# Learning a nanobody interface on a YegP family protein

The target is a YegP family protein from a Flavobacteriales bacterium.

Target sequence: MSTFELFRDTNNDLCFQLKTASGKVLLTSEGFESKAEAEEAIERAVSLAPEARSYERSRSEEGHGFTLQSYDGEIVATGELFATTGERDKAIEAVKDNAEEAEVVGYDR

Starting nanobody, numbered sequentially along the chain: QVQLQESGGGLVQPGGSLRLSCAASGTTLRRHTTGWYRQAPGKERELVASIALGNLIKYAESVEGRFTISRDNVKNTLYLQMNSLKPEDTAMYYCRDSYTESWGQGTQVTVSS

Predicted complex (target, then binder):
């Protein structure tokens, strides 16, 4: 089962990751101050995920990546990096395939 | 093709320290969320620590403050510095890139007096 996992990072910010059932990390959010803000961001990610225009592709020395962005260009979450654009595009398709059905799990505080 | 080689385990007394290493080939660790997992006898494998892009670091509650995950991008190697070790840290330790399907052999950590 795919999940949106909530957790606190070492800076005590609340973050989420979208994971597949096998544990592949598809998206990682920035930090939020509250559970309510993080859950709102998850809802936005779910609503944006099916739309091709929500994805901004990028390239760097580190590899090929993408972000999931709201209509106004605000970054909601960031994908991982890949050696090829094909691998990166498969990861985008995995976001589309997994986000709607994912359950919110994990976190404390 | 992807190979993850854990090392650095051993037998140590309570309060001691160990540093685990995970050398990777066939994958580039800095591109993916990568982490350490452990499995004690009769228990399920659990996440110990992970590091994601932007150096976003997560620890299991039971090890926070005692363990430190780090990554050397030049050597393509993941580390786990384990301090203040306790008997309950006894387990086989594995590293994994989130996109790697298989597990390595692991490295055994045993904490006993």
């Amino acid at each position: 089962m795919s999940t949106f996992e909530l957790f606190r990072d070492t800076n005590n910010d609340l973050c989420f990751q979208l994971k597949t059932a096998s544990g592949k990390v598809l998206l990682t959010s920035e930090g939020f101050e509250s559970k309510a803000e993080a859950e709102e961001a998850i809802e936005r990610a779910v609503s944006l995920a099916p739309e091709a225009r929500s994805y901004e592709r990028s390239r760097s020395e580190e590899g090929h990546g993408f972000t999931l962005q709201s209509y106004d260009g605000e970054i909601v979450a960031t994908g991982e990096l890949f050696a090829t654009t094909g691998e990166r595009d498969k990861a985008i398709e995995a976001v589309k395939d997994n986000a709607e059905e994912a359950e919110v799990v994990g976190y404390d505080r | 093709q992807v190979q993850l080689q854990e090392s650095g385990g051993g037998l140590v007394q309570p309060g001691g320290s160990l540093r685990l290493s995970c050398a990777a080939s066939g994958t580039t660790l800095r591109r993916h969320t990568t982490g350490w997992y452990r499995q004690a006898p009769g228990k399920e494998r659990e996440l110990v620590a992970s590091i994601a892009l932007g150096n976003l670091i997560k620890y299991a509650e039971s090890v926070e403050g005692r363990f430190t995950i780090s990554r050397d991008n030049v050597k393509n190697t993941l580390y786990l510095q384990m301090n203040s070790l306790k008997p309950e840290d006894t387990a086989m330790y594995y590293c994994r890139d989130s996109y790697t399907e298989s597990w390595g052999q692991g490295t055994q950590v045993t904490v006993s007096s």

All structures here are modeled, and every verdict on binding is a prediction drawn from them, not a measurement.

## 1. Y99K

What happens when the binder's CDR3 takes the swap Y99K? Predicted affinity falls sharply. Y99 rests against target K24, E80 and F82 and hydrogen-bonds to the V25 backbone, whereas the mutant cannot be placed reliably. Lysine probably fills the ring's space poorly, and it brings a positive charge toward target K24.

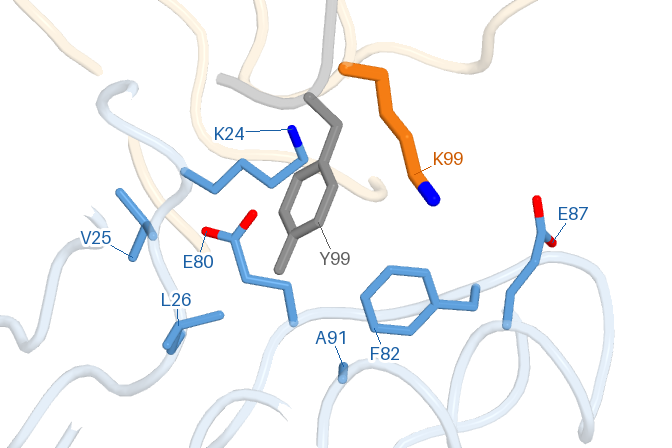
Y99K overlaid on the baseline pose, with the old side chain gray, the new one orange, and target residues including K24, E80 and F82 blue. Throughout, dashed lines are the polar contacts of just the one model drawn; the text counts only contacts that most of the models share.

## 2. L56I and Y99W

How does Y99W fare alongside L56I in CDR2? This mutant comes out ahead in the prediction and becomes the baseline. W99 keeps the contacts with target K24, V25 and F82, reaches L26 and A91, and hydrogen-bonds to E80. I56 holds on to target F7 but loses D9 and C15. The larger ring's reach plausibly explains the gain, though neither swap is tested alone.

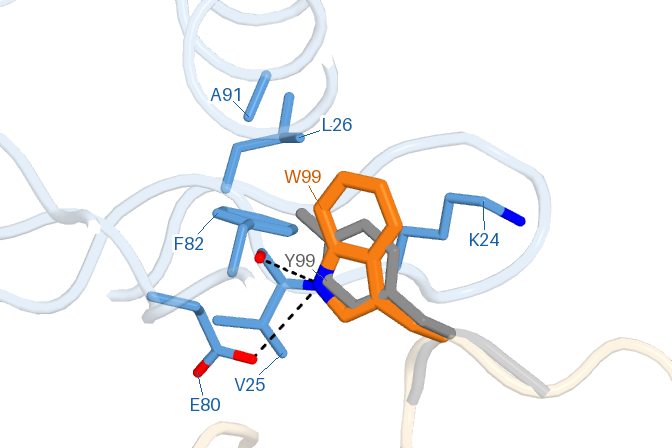
Y99W among target K24, L26, E80, F82 and A91.

## 3. S98G

Can CDR3 spare a small side chain, as in S98G? The mutant is expected to be a weaker binder. S98 touches target V25 and hydrogen-bonds to E80, while glycine only grazes G23 through V25. The binder's W99 also loses its hydrogen bonds, suggesting a loosened loop, despite new contacts from binder E101.

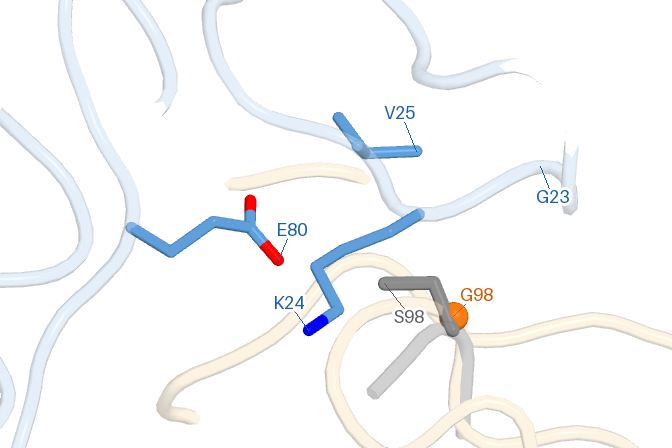
S98G beside target G23, K24, V25 and E80.

## 4. T33K and S98D

What if T33K in CDR1 and S98D add opposite charges? The pair is predicted to destabilize the complex severely, and no dependable arrangement emerges. Both original residues touch target V25 and hydrogen-bond to E80. Lysine may be too long for this spot, and aspartate may repel the target's glutamate.

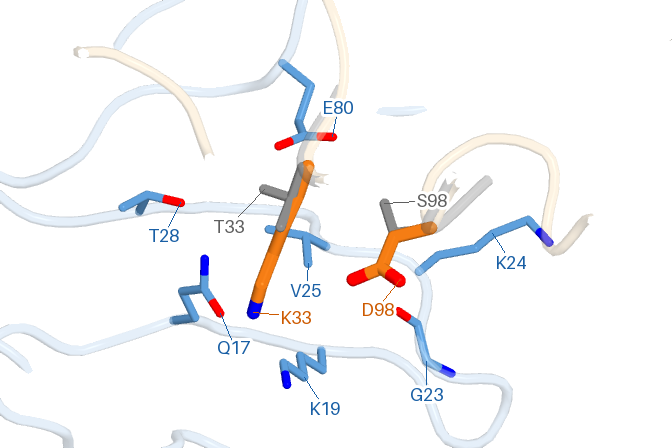
T33K and S98D overlaid on the baseline pose near target V25 and E80.

## 5. T33R and W99Y

How does T33R do when W99Y restores the starting tyrosine? Predicted affinity decreases steeply, leaving the binding geometry uncertain. Tyrosine is accommodated in the starting design, so suspicion falls more on arginine, which may crowd the place where T33 meets target V25 and E80.

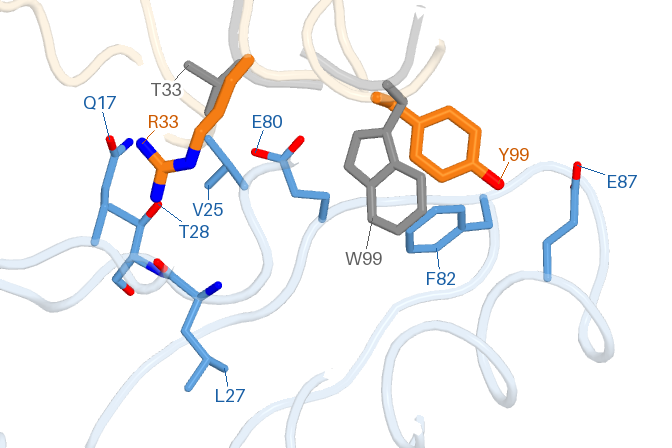
T33R and W99Y overlaid on the baseline pose near target V25, E80 and F82.

## 6. L53F

What does an aromatic ring do in CDR2, through L53F? It comes out far behind in the prediction. Leucine lies against target E80 and L81, but phenylalanine here meets only L81. Binder S98 loses target V25 and E80, and binder W99 trades its bond to the target's V25 backbone for one to K24. In this background, the ring seems to disturb how CDR3 sits.

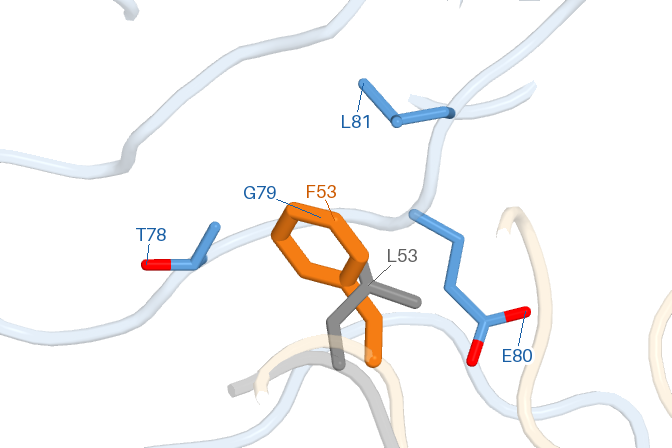
L53F beside target G79, E80 and L81.

## 7. T33S

Does removing a single methyl group with T33S matter? Predicted affinity falls. Serine keeps the same kinds of contact with target V25 and E80, so the local contacts do not explain the drop. Elsewhere, binder I56 gains target C15 and binder W99 loses its bond to target E80, perhaps reflecting a small shift in fit.

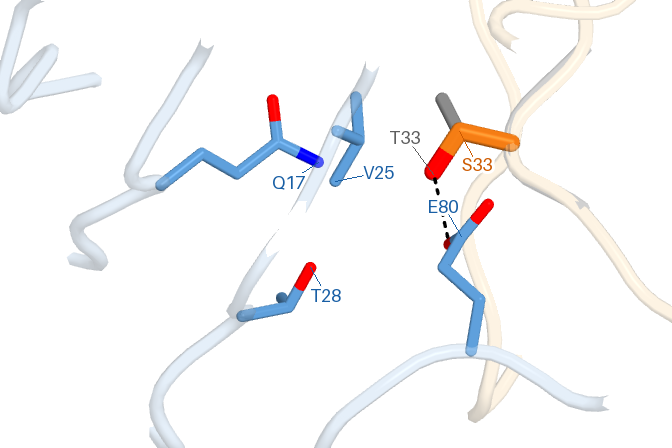
T33S with target Q17, V25, T28 and E80.

## 8. H32N, L53I and S98I

What comes of changing all three loops with H32N, L53I and S98I? A much weaker binder is expected, with no trustworthy placement. All three original residues contact target E80, and H32 also hydrogen-bonds to the target's L81 backbone. Reshaping so much around one site may spoil the fit, but no single swap can be blamed.

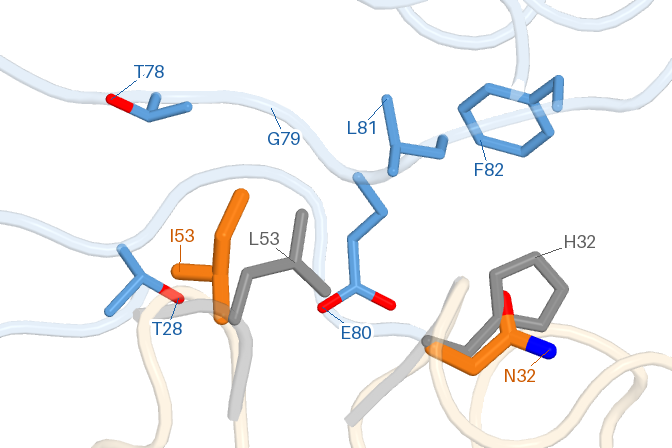
H32N and L53I overlaid on the baseline pose near target E80 and L81.

## 9. T33N

Can an amide stand in for the hydroxyl in T33N? Predicted affinity decreases greatly. N33 still touches target V25 and bonds to E80 through its own backbone, but the side-chain hydrogen bond disappears. Binder L53 and S98 lose target E80 too. Together with T33S, this suggests that both threonine's hydroxyl and its branched shape matter.

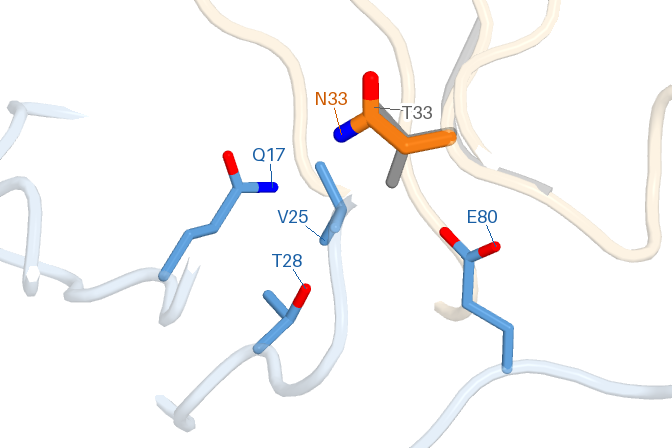
T33N facing target V25 and E80.

## 10. R31V and L53R

What if R31V removes an arginine from CDR1 while L53R adds one to CDR2? The mutant lands far behind in the prediction, without a convincing binding mode. In the baseline, R31 lies along target L81, F82 and A83, and L53 also touches that leucine. Changing both may uncover this hydrophobic patch.

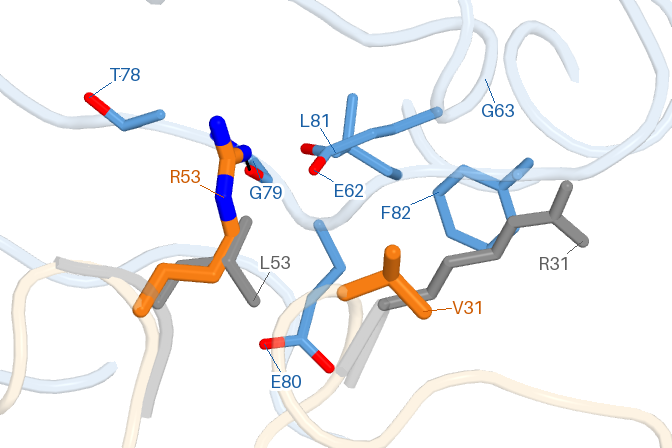
R31V and L53R near target E62, E80, L81 and F82.

## 11. W99Y and E101G

How does CDR3 respond to W99Y with E101G? These swaps are predicted to destabilize the complex strongly, and the model cannot settle on a placement. Glycine cannot make E101's salt bridge to target K24, while tyrosine offers less surface than tryptophan. Both losses could loosen the grip around that lysine.

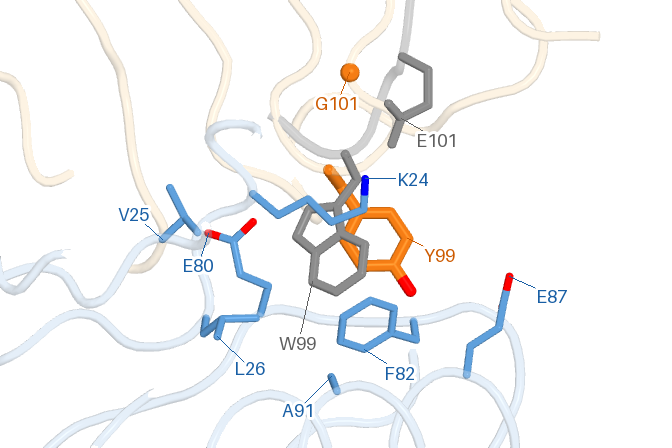
W99Y and E101G overlaid on the baseline pose near target K24, L26 and F82.

## 12. T33W and S98V

Would the more hydrophobic pair T33W and S98V suit the interface? Predicted affinity falls a long way, and no reliable structure results. Both swaps remove hydroxyls that hydrogen-bond to target E80. Tryptophan is probably also too bulky for the space beside target V25.

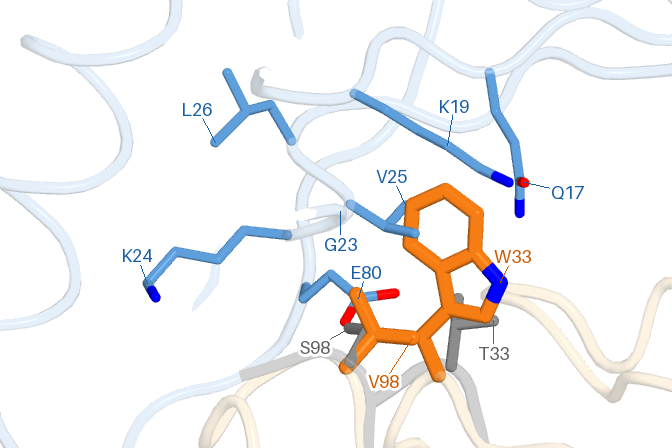
T33W and S98V overlaid on the baseline pose near target K24, V25 and E80.

## 13. S98G and W99Y

What happens when S98G is joined by W99Y? The result is expected to be a far weaker binder. G98 only brushes the target, and Y99 loses tryptophan's hydrogen bonds and its reach to target L26 and A91. The drop exceeds that of S98G alone, supporting a contribution from the larger ring.

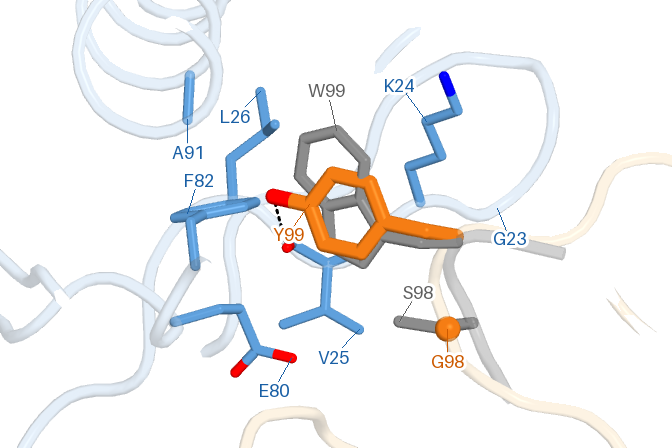
S98G and W99Y among target V25, L26, E80, F82 and A91.

## 14. R30Y, L53F and K58N

How do R30Y, L53F and K58N behave together? Predicted affinity rises sharply, and all three enter the baseline. Y30 touches target E62 as arginine did. N58 keeps target F7 and gives up a salt bridge to E5, but it also removes a positive charge near target K19. F53 now meets both target E80 and L81.

Elsewhere, binder I56 gains target C15 and T28, and the W99 backbone bonds to target K24. Binder H32 loses its contacts, and binder I57 its backbone bond to target T10. Since L53F alone fares poorly, its effect appears to depend on its partners. Relief of charge repulsion may help, but K58N is never isolated.

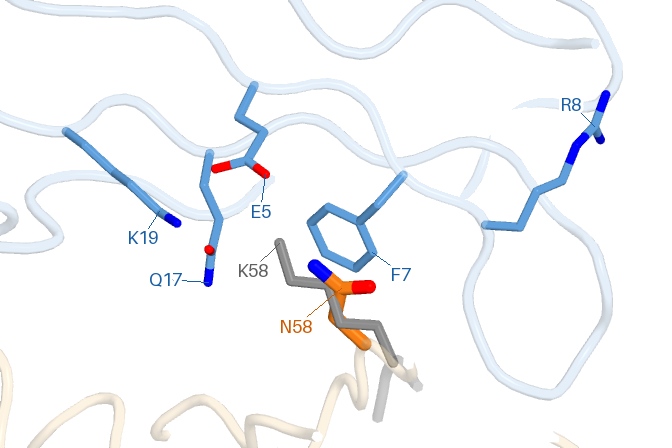
K58N beside target E5, F7 and K19.

## 15. I56Y and S98D

What do I56Y and S98D do to this baseline? They come out far behind in the prediction. Y56 touches the same target F7, C15 and T28, and D98 still meets target V25, but binder E101 loses its salt bridge to target K24. The added acid may upset the local charge balance, although tyrosine's bulk could also contribute.

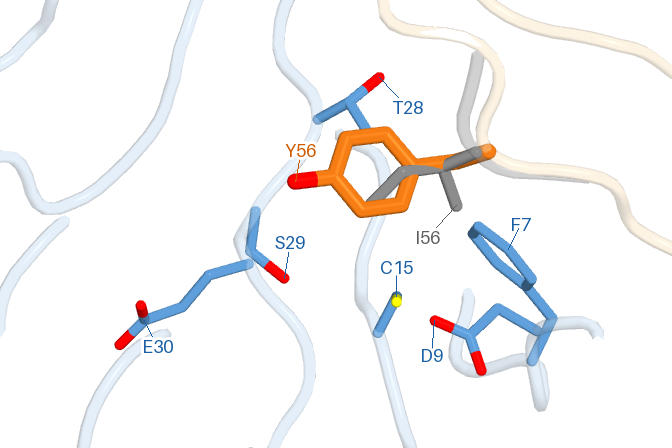
I56Y against target F7, C15 and T28.

## 16. Y30Q, N58G and W99R

Where do Y30Q, N58G and W99R take the design? Predicted affinity decreases drastically, and the binder's position becomes unclear. The old side chains at 30 and 58 touch target E62 and F7, while W99 lies against target K24, F82 and A91. The result echoes Y99K, suggesting that a cation suits position 99 poorly, though the other swaps may share the cost.

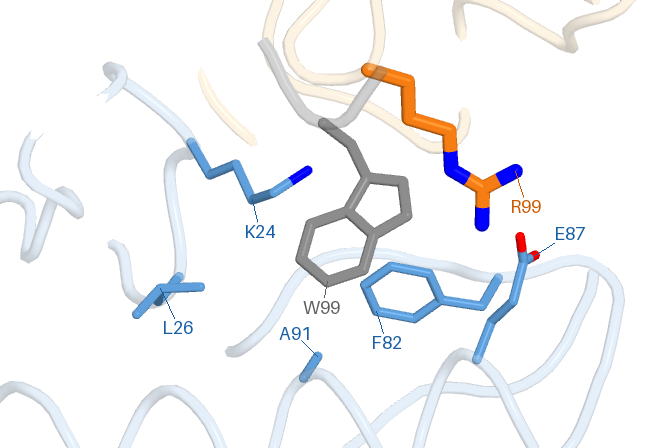
W99R overlaid on the baseline pose near target K24, F82 and A91.

## 17. T33F

Is there room for a ring with T33F? This swap alone is predicted to destabilize the complex greatly, leaving no credible docked arrangement. Phenylalanine cannot supply threonine's side-chain hydrogen bond to target E80, and it likely crowds target V25.

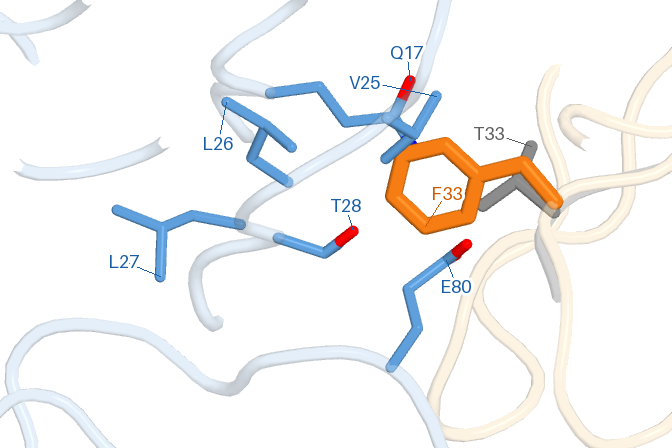
T33F overlaid on the baseline pose near target V25, T28 and E80.

## 18. R31H

What does a more compact side chain do in R31H? Predicted affinity increases, and the swap is kept. H31 preserves the hydrogen bond to the target's E62 backbone, along with backbone pairing and packing at target L81. It gives up target F82 and A83, so the contacts alone do not explain the gain.

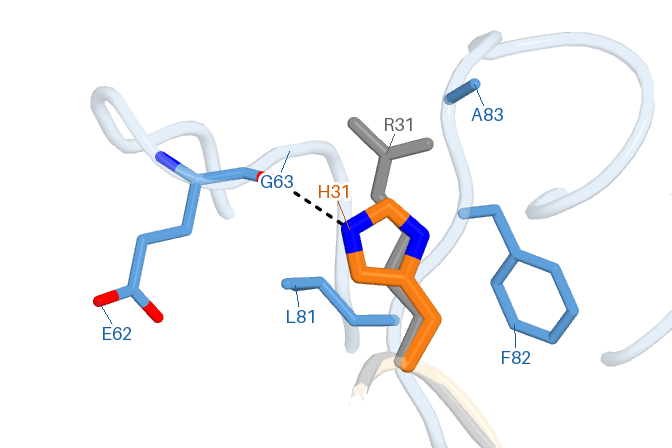
R31H beside target E62, L81, F82 and A83.

## What the target wants from a binder

The best design carries R30Y, R31H, L53F, L56I, K58N and Y99W, and it comes out far ahead of the start in the prediction.

Final sequence: QVQLQESGGGLVQPGGSLRLSCAASGTTLYHHTTGWYRQAPGKERELVASIAFGNIINYAESVEGRFTISRDNVKNTLYLQMNSLKPEDTAMYYCRDSWTESWGQGTQVTVSS

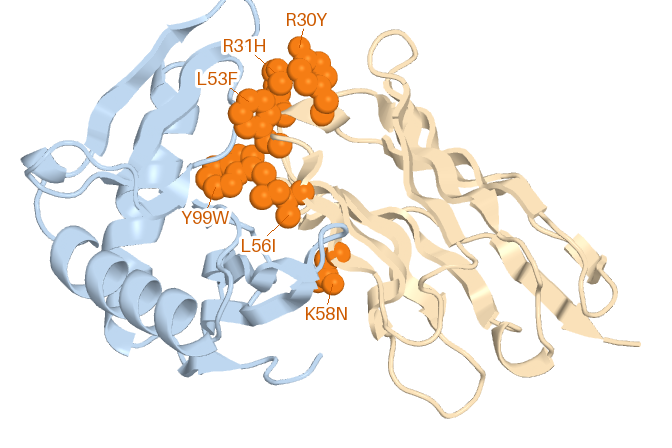
The final complex, with the target pale blue, the binder pale orange and the side chains that differ from the start as orange spheres.

The predictions favor threonine at binder position 33, where a compact, branched side chain meets target V25 and offers a hydroxyl to E80. In CDR3 they favor tryptophan at 99, spread over target K24, L26, F82, K90 and A91. Beside it, the best design keeps a small serine at 98 and a glutamate at 101 that pairs with target K24.

Around target L81, the models prefer histidine to arginine at 31, and favor phenylalanine at 53 only in the company of binder Y30 and N58. Binder I56 and the neutral N58 cover target F7, though their separate contributions are unknown.

The predictions argue against bulky or charged residues at 33, positive charges at 99 and glycine at 98. Acidic or branched hydrophobic residues at 98 also appear only in mutants predicted to bind far more weakly, although always alongside other swaps.